# Mutating a minibinder against a GCN5-related N-acetyltransferase

The target was a GCN5-related N-acetyltransferase from Alteromonadales.

Target sequence: MLTNKWGSAPDLKWWRFDALDVHQLYAVLRLREQVFMLEQNSLYEELDNLDQQSEHLLATADGELMGYLRLLAPAVGPVKLGRIVLAKAARGTGLGPTLIREGLARAASQYPSRPVKISAQLALKDYYGQFGFVGTSEPYDDGGVLHLDMVKAAE

Starting binder sequence: MLVRKFGGNLTEEDKEALREAADIVERVLKKGELSSEDLFRLGDLAKQLREIAESEETDEEDVEIAENLLRGIDYIFEKYLPR

Modelled complex:
């Protein structure tokens, strides 16, 4: 449970959208669809036209995509982390915290004066607290599930 | 019902949290069903379990138990990371 099924640590690498090849892009979008829509039984606009301007963190092991995170830096306001997703086999192995910390490190390095924002399920508020996120909005409904905005202050 | 014995440094609240977390995680992993109430309860329990695992007063065996349960909770939660 704590390591990938091949016994090696996943390789983490950042990609600009235009640097992804079509196979990497397909794997990312397939993983996002499998988890966010099919596993969560939720219909929404998952392809939101923001991937083109985003930075993409891919965690791979033995040629397979194990995890993913999207970093979006709009012209103004906080940097957003989202589309954070793990293949089922990678859950509970430490990769989730690793992705979140890597996303935060990237944001701090590339956008040092900007806070980082996530849209989090309310039930997981304390989970994100361990990374320094603090709730900044009232709960709201998103796809039938309560969410809140959470922000980590600029480093 | 959790049958595990815990060290004498844990409060009764801590022992109950460990037992409840174990019961929920085991049920969810075996049956694959997770209610909204379960998710919120695991959120609260995970906070308490992290405090147990980080306390210098907690025996190493109990730290391992809390950390194992936290990995199980992470397995469940990591389906629901931010969109």
């Amino acid at each position: 449970m704590l390591t990938n099924k091949w016994g090696s640590a996943p390789d983490l690498k950042w990609w600009r959208f235009d640097a992804l090849d079509v196979h990497q892009l397909y794997a990312v979008l397939r993983l996002r669809e499998q988890v966010f829509m099919l596993e969560q039984n939720s219909l929404y606009e998952e392809l939101d036209n923001l991937d083109q301007q985003s930075e993409h963190l891919l965690a791979t092991a033995d040629g397979e995509l194990m995890g993913y995170l999207r970093l979006l830096a709009p012209a103004v306001g906080p940097v957003k982390l989202g589309r954070i997703v793990l293949a089922k086999a990678a859950r509970g192995t430490g990769l989730g915290p690793t992705l979140i910390r890597e996303g935060l490190a990237r944001a701090a390095s590339q956008y040092p004066s900007r806070p980082v924002k996530i849209s989090a399920q309310l039930a997981l508020k304390d989970y994100y607290g361990q990374f320094g996120f603090v709730g900044t909005s009232e709960p709201y409904d998103d796809g039938g599930v309560l969410h809140l905005d959470m922000v980590k202050a600029a480093e | 019902m959790l049958v595990r014995k815990f060290g004498g440094n844990l409060t009764e609240e801590d022992k109950e949290a460990l037992r409840e977390a174990a019961d929920i995680v085991e049920r969810v992993l075996k049956k694959g069903e997770l209610s909204s109430e379960d998710l919120f309860r695991l959120g609260d329990l995970a906070k308490q379990l992290r405090e147990i695992a980080e306390s210098e007063e907690t025996d190493e065996e109990d730290v391992e138990i809390a950390e194992n349960l936290l990995r199980g909770i992470d397995y469940i939660f990591e389906k629901y990371l931010p969109r």

All structures and binding changes came from a model's prediction of each variant's interface, not from measurement.

## 1. E78→I

Binder E78, in helix 3, rested against target L86 and R91 and hydrogen-bonded to Y127 and the G92 backbone. With isoleucine there, predicted binding was far weaker than for the starting design. The model could not place the mutant reliably, perhaps because an isoleucine side chain cannot accept hydrogen bonds.

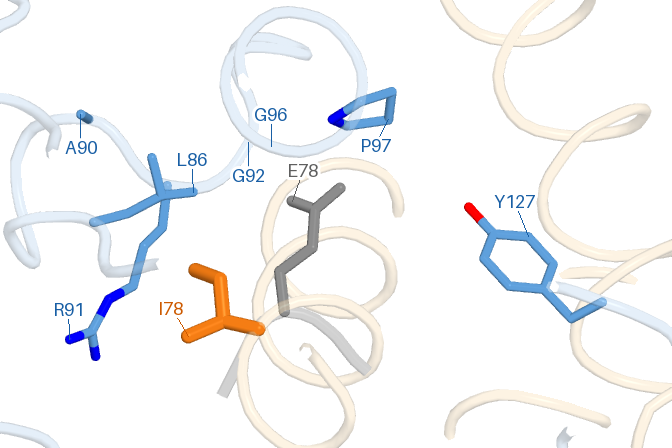
E78→I, with the old side chain in gray, the new one in orange, and target residues including L86, R91, G92 and Y127 in blue. Here and below, any dashes link polar atoms that lie close in one sampled model; some don't hold up in repeat predictions, and the text doesn't count them.

## 2. R71→M

In helix 3, binder R71 only grazed target L2 and G92. The mutant outperformed the starting design in silico and became the incumbent. Methionine merely brushed target G92, so the contacts did not explain the gain.

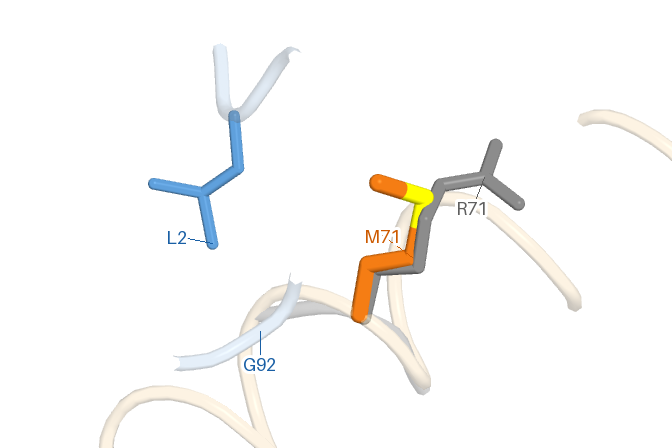
R71→M beside target L2 and G92.

## 3. Y80→A

Y80, in the binder's C-terminal loop, lay against target Q40 and Q121. Predicted binding became much weaker with alanine, which scarcely reached target Q121, L124 and Y128. Binder Y75 also lost contact with target K88, while binder E78 and K79 lost their respective hydrogen bonds to target Y127 and the E39 backbone. The aromatic ring probably braced the neighboring residues as well as filling space.

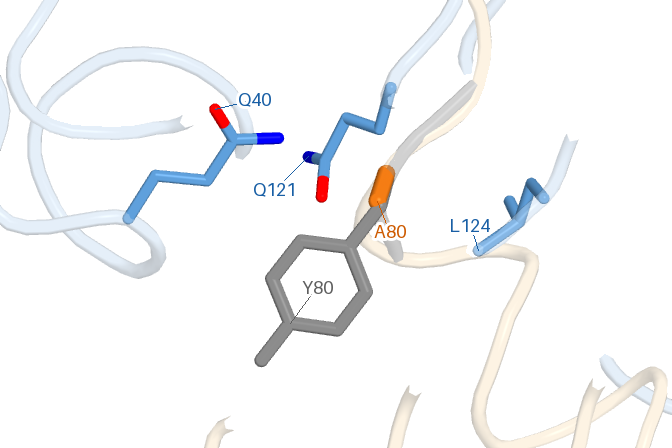
Y80→A with target Q40, Q121 and L124.

## 4. K47→N

Binder K47, in helix 2, made only marginal contact with target D126. The mutant underperformed the incumbent in silico, even though asparagine sat against D126 and hydrogen-bonded to it. Target Y128 gained a hydrogen bond from the binder's Y80 backbone but lost contact with binder L81. Removing a positive charge near the acidic D126 may have cost more than the new bonds returned.

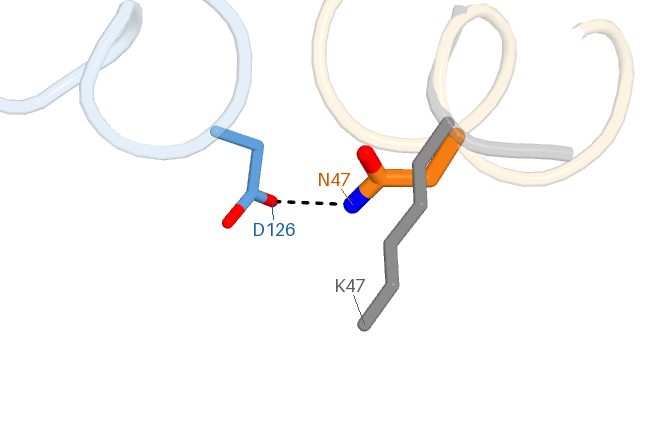
K47→N next to target D126.

## 5. P82→S

P82, in the binder's terminal loop, formed backbone-to-backbone hydrogen bonds with target R83 and I84 and nestled against I84, I118 and Y128. Serine gave stronger predicted binding and was carried forward alongside M71.

The backbone pairing survived, and S82 added hydrogen bonds to the target's S119 backbone and, through both side chain and backbone, to Y128. Binder Y80 gained contact with target L124, while binder L81 lost its packing against target L86 and Y128. Serine offers a hydroxyl and a backbone NH, both absent from proline, which likely suited the polar groups at this site.

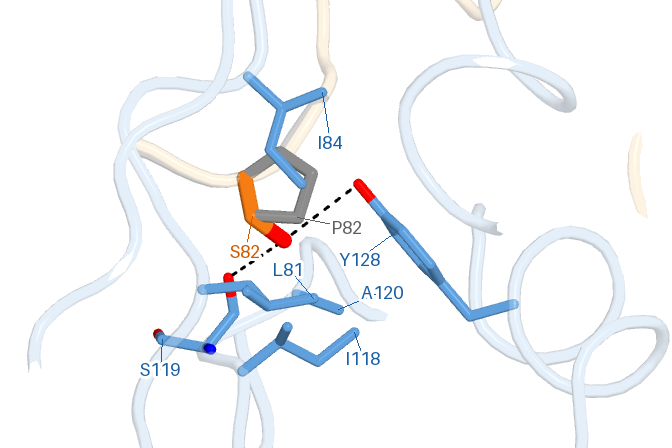
P82→S among target I84, I118, S119 and Y128.

## 6. E78→D

Binder E78 still contacted target L86 and R91 and hydrogen-bonded to Y127 and the G92 backbone. Shortening it to aspartate weakened predicted binding. D78 kept these interactions except the bond to Y127, and new contacts from binder L39 to target L124 and from binder Y75 to target G92 did not compensate. The shorter acid apparently could not reach both hydrogen-bond partners.

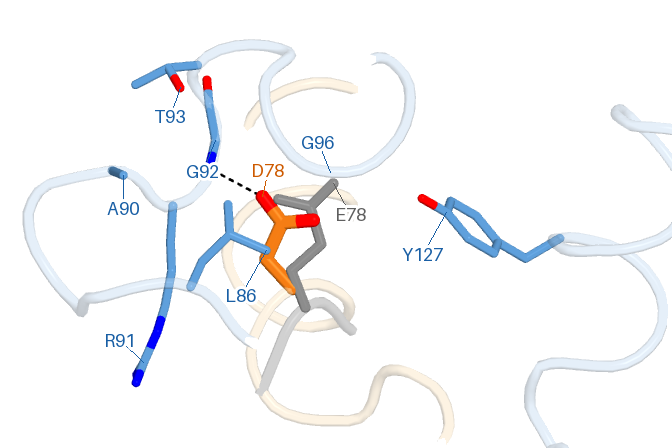
E78→D with target L86, R91, G92 and Y127.

## 7. F77→M

Binder F77, in helix 3, leaned on target L124 and Y127. The methionine mutant outperformed the incumbent in silico and replaced it, bringing M71 and S82 along. M77 retained only the L124 contact, but binder K79 now met target R91, and binder L81 regained target L86. A slimmer, more flexible hydrophobic side chain may have let its neighbors settle closer.

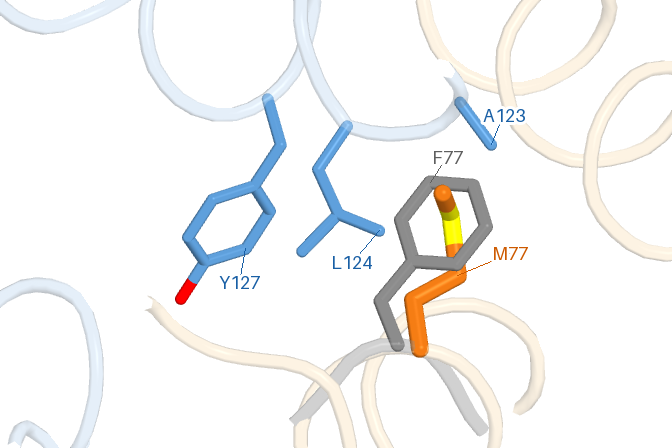
F77→M near target A123, L124 and Y127.

## 8. E78→Q

In the new incumbent, binder E78 sat against target L86, R91 and Y127, hydrogen-bonding to Y127 and the G92 backbone. Glutamine underperformed by a wide margin in silico, and no dependable binding arrangement emerged. Because glutamine is nearly the same size as glutamate but neutral, the result pointed to a need for the charged carboxylate.

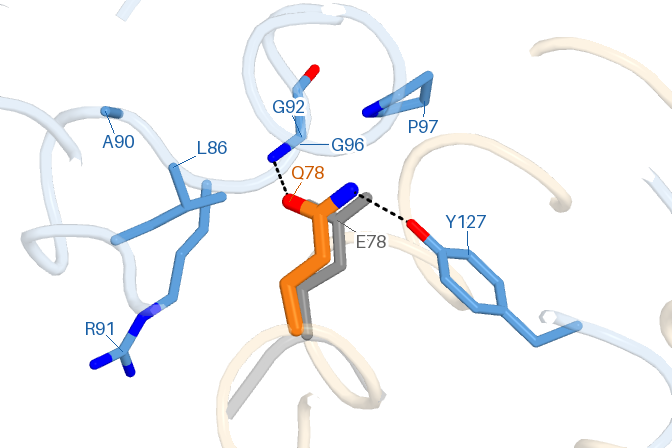
E78→Q amid target L86, R91, G92 and Y127.

## 9. L39→G

Binder L39, in helix 2, covered target A123. Predicted binding was weaker once its side chain was removed. Glycine hardly reached A123, and binder R50 lost its hydrogen bond to the target's D126 backbone. Lost hydrophobic contact and glycine's tendency to loosen helices could both have contributed.

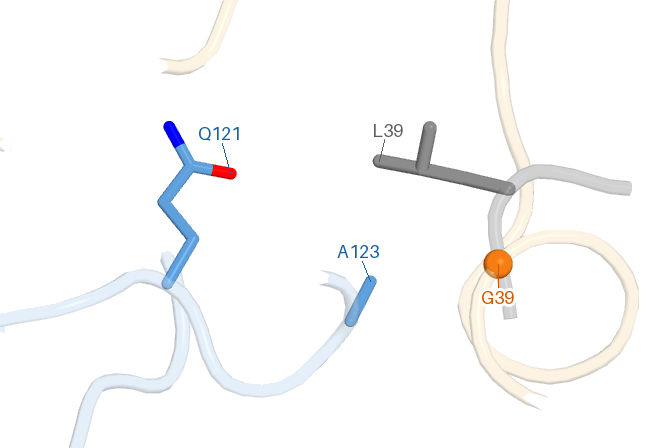
L39→G beside target Q121 and A123.

## 10. M71→N

Binder M71 had only a glancing contact with target G92. Asparagine left predicted binding about the same, so methionine stayed. N71 touched G92 just as lightly. Since either neutral residue served, the earlier gain here may have come from removing arginine more than from adding methionine.

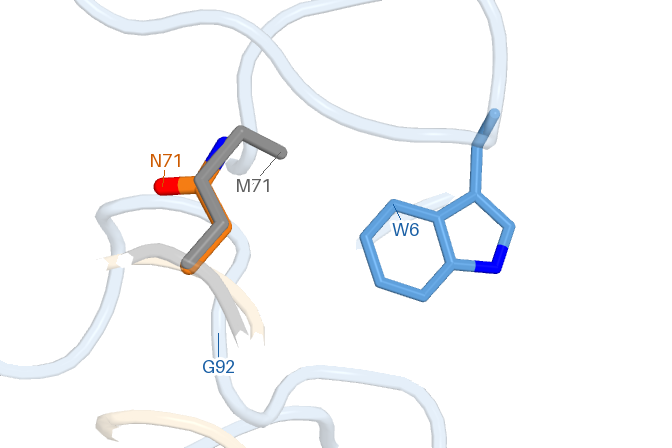
M71→N with target W6 and G92.

## 11. L81→N

L81, in the binder's terminal loop, was tucked against target I84, L86 and Y127. The mutant greatly underperformed the incumbent in silico. Of those contacts asparagine kept only I84, while adding a hydrogen bond to target Y128. Binder S82 lost a hydrogen bond to that tyrosine, and binder R83 lost its salt bridge with target D142. A polar amide seemed poorly suited to this hydrophobic patch and may have competed with the serine.

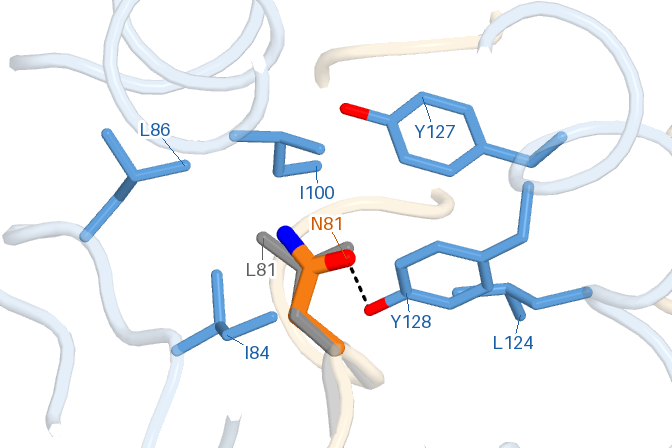
L81→N among target I84, L86, Y127 and Y128.

## 12. R83→Q

The binder's C-terminal R83 lay against target F36 and Y44, hydrogen-bonded to S42 and formed a salt bridge with D142, while its backbone bonded to the target's own R83. Glutamine performed about as well in silico and was not adopted. It lost the S42 and D142 interactions, gained a hydrogen bond to Y44, and kept the aromatic contacts and backbone bonds. The salt bridge therefore appeared dispensable.

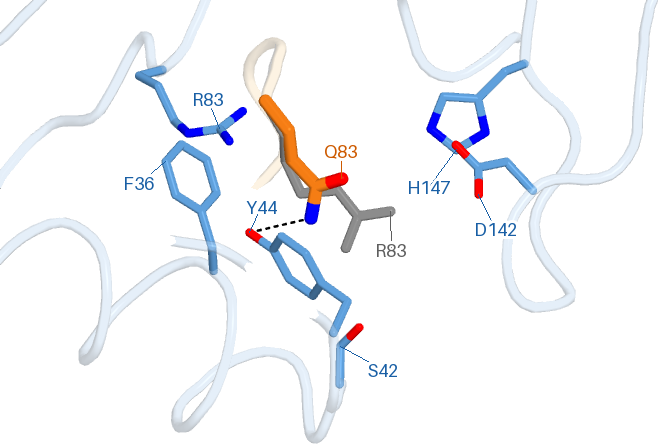
Binder R83→Q with target F36, S42, Y44, R83 and D142.

## 13. R83→H

The same binder arginine, which touched target F36, S42, Y44, R83 and D142, was changed to histidine. Predicted binding was essentially unchanged, and the incumbent remained. Histidine preserved only the F36 contact and the backbone hydrogen bonds to target R83. These were common to arginine, glutamine and histidine, suggesting that they were what mattered here.

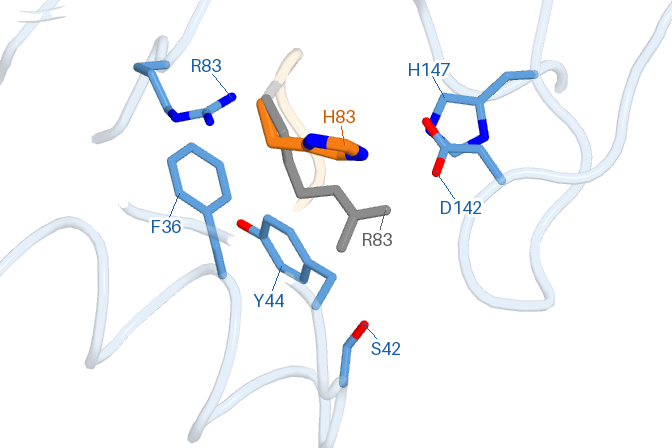
Binder R83→H near target F36, Y44, R83 and D142.

## 14. K79→Q

Binder K79, at the end of helix 3, contacted target E39 and R91, hydrogen-bonded to the E39 backbone, and bonded through its own backbone to target Q40. The mutant roughly matched the incumbent in silico, and lysine was retained. Glutamine kept the Q40 and R91 interactions and bonded to the E39 side chain, while binder Y80 lost contact with target L124. A long polar residue seemed sufficient, even without a charge.

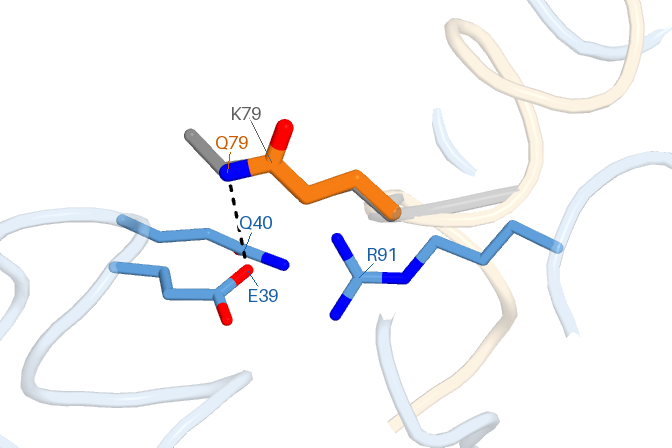
K79→Q beside target E39, Q40 and R91.

## 15. F40→R

In helix 2, binder F40 rested on target L122 and A123. Arginine made predicted binding weaker. It only skimmed A123 and no longer met L122, probably because a charged side chain was a poor substitute for an aromatic ring on this nonpolar surface.

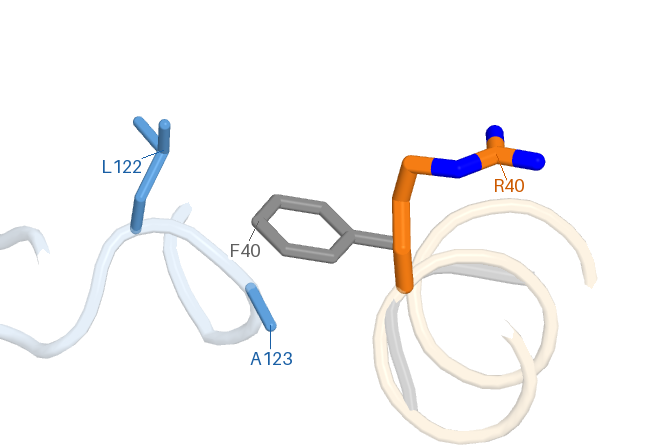
F40→R next to target L122 and A123.

## 16. E78→R

This mutation reversed the charge of binder E78, which touched target L86, R91, G92 and Y127. Predicted binding was far weaker, and the model found no trustworthy placement for the binder. Arginine likely could not replace a hydrogen-bond acceptor, and it would have brought bulk and positive charge close to target R91.

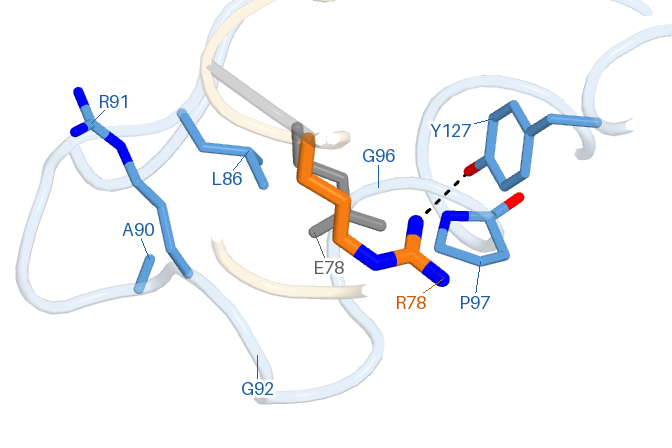
E78→R with target L86, R91, G92 and Y127.

## 17. E78→I

Isoleucine again replaced binder E78, the hydrogen-bond partner of target G92 and Y127, now in a binder carrying M71, M77 and S82. The mutant heavily underperformed the incumbent in silico and gave no reliable complex. The gains elsewhere apparently could not offset losing the carboxylate.

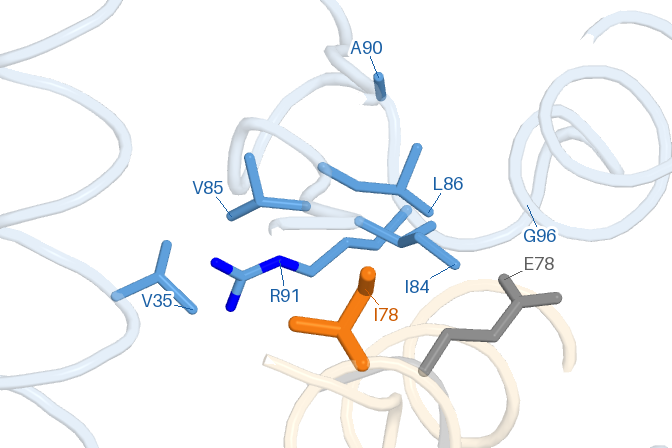
E78→I near target I84, L86, A90 and R91.

## The best design and what the predictions favored

The best design was R71→M/F77→M/P82→S. Its predicted binding was far stronger than that of the starting design, and its interface was modelled with confidence.

Final binder sequence: MLVRKFGGNLTEEDKEALREAADIVERVLKKGELSSEDLFRLGDLAKQLREIAESEETDEEDVEIAENLLMGIDYIMEKYLSR

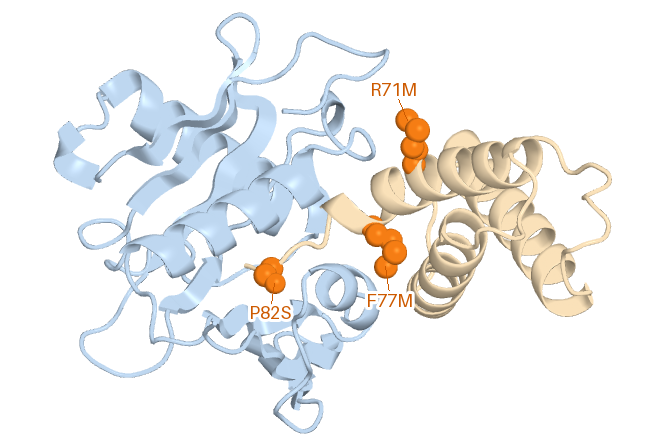
The final complex, with the target in pale blue, the binder in pale orange, and the side chains changed by R71→M/F77→M/P82→S as orange spheres.

The predictions favored an interface carried by the end of the binder's helix 3 and its terminal loop. Position 78 needed glutamate to span the target's G92 backbone and Y127. Position 80 favored a large ring against target Q40 and Q121, and position 81 a hydrophobic side chain against target I84, L86 and Y127. Hydrogen-bonding serine was preferred to proline at binder position 82, and flexible methionine to phenylalanine at 77. Helix 2 added support through hydrophobic L39 and F40 over the target's L122–A123 patch, and through positively charged K47 near target D126.

The binder tolerated glutamine at 79, glutamine or histidine at 83, and either methionine or asparagine at 71. The predictions argued most strongly against removing the acid at 78, cutting 80 back to alanine or putting a polar amide at 81. They also disfavored aspartate at 78, glycine at 39, asparagine at 47, and arginine at 40 or 71.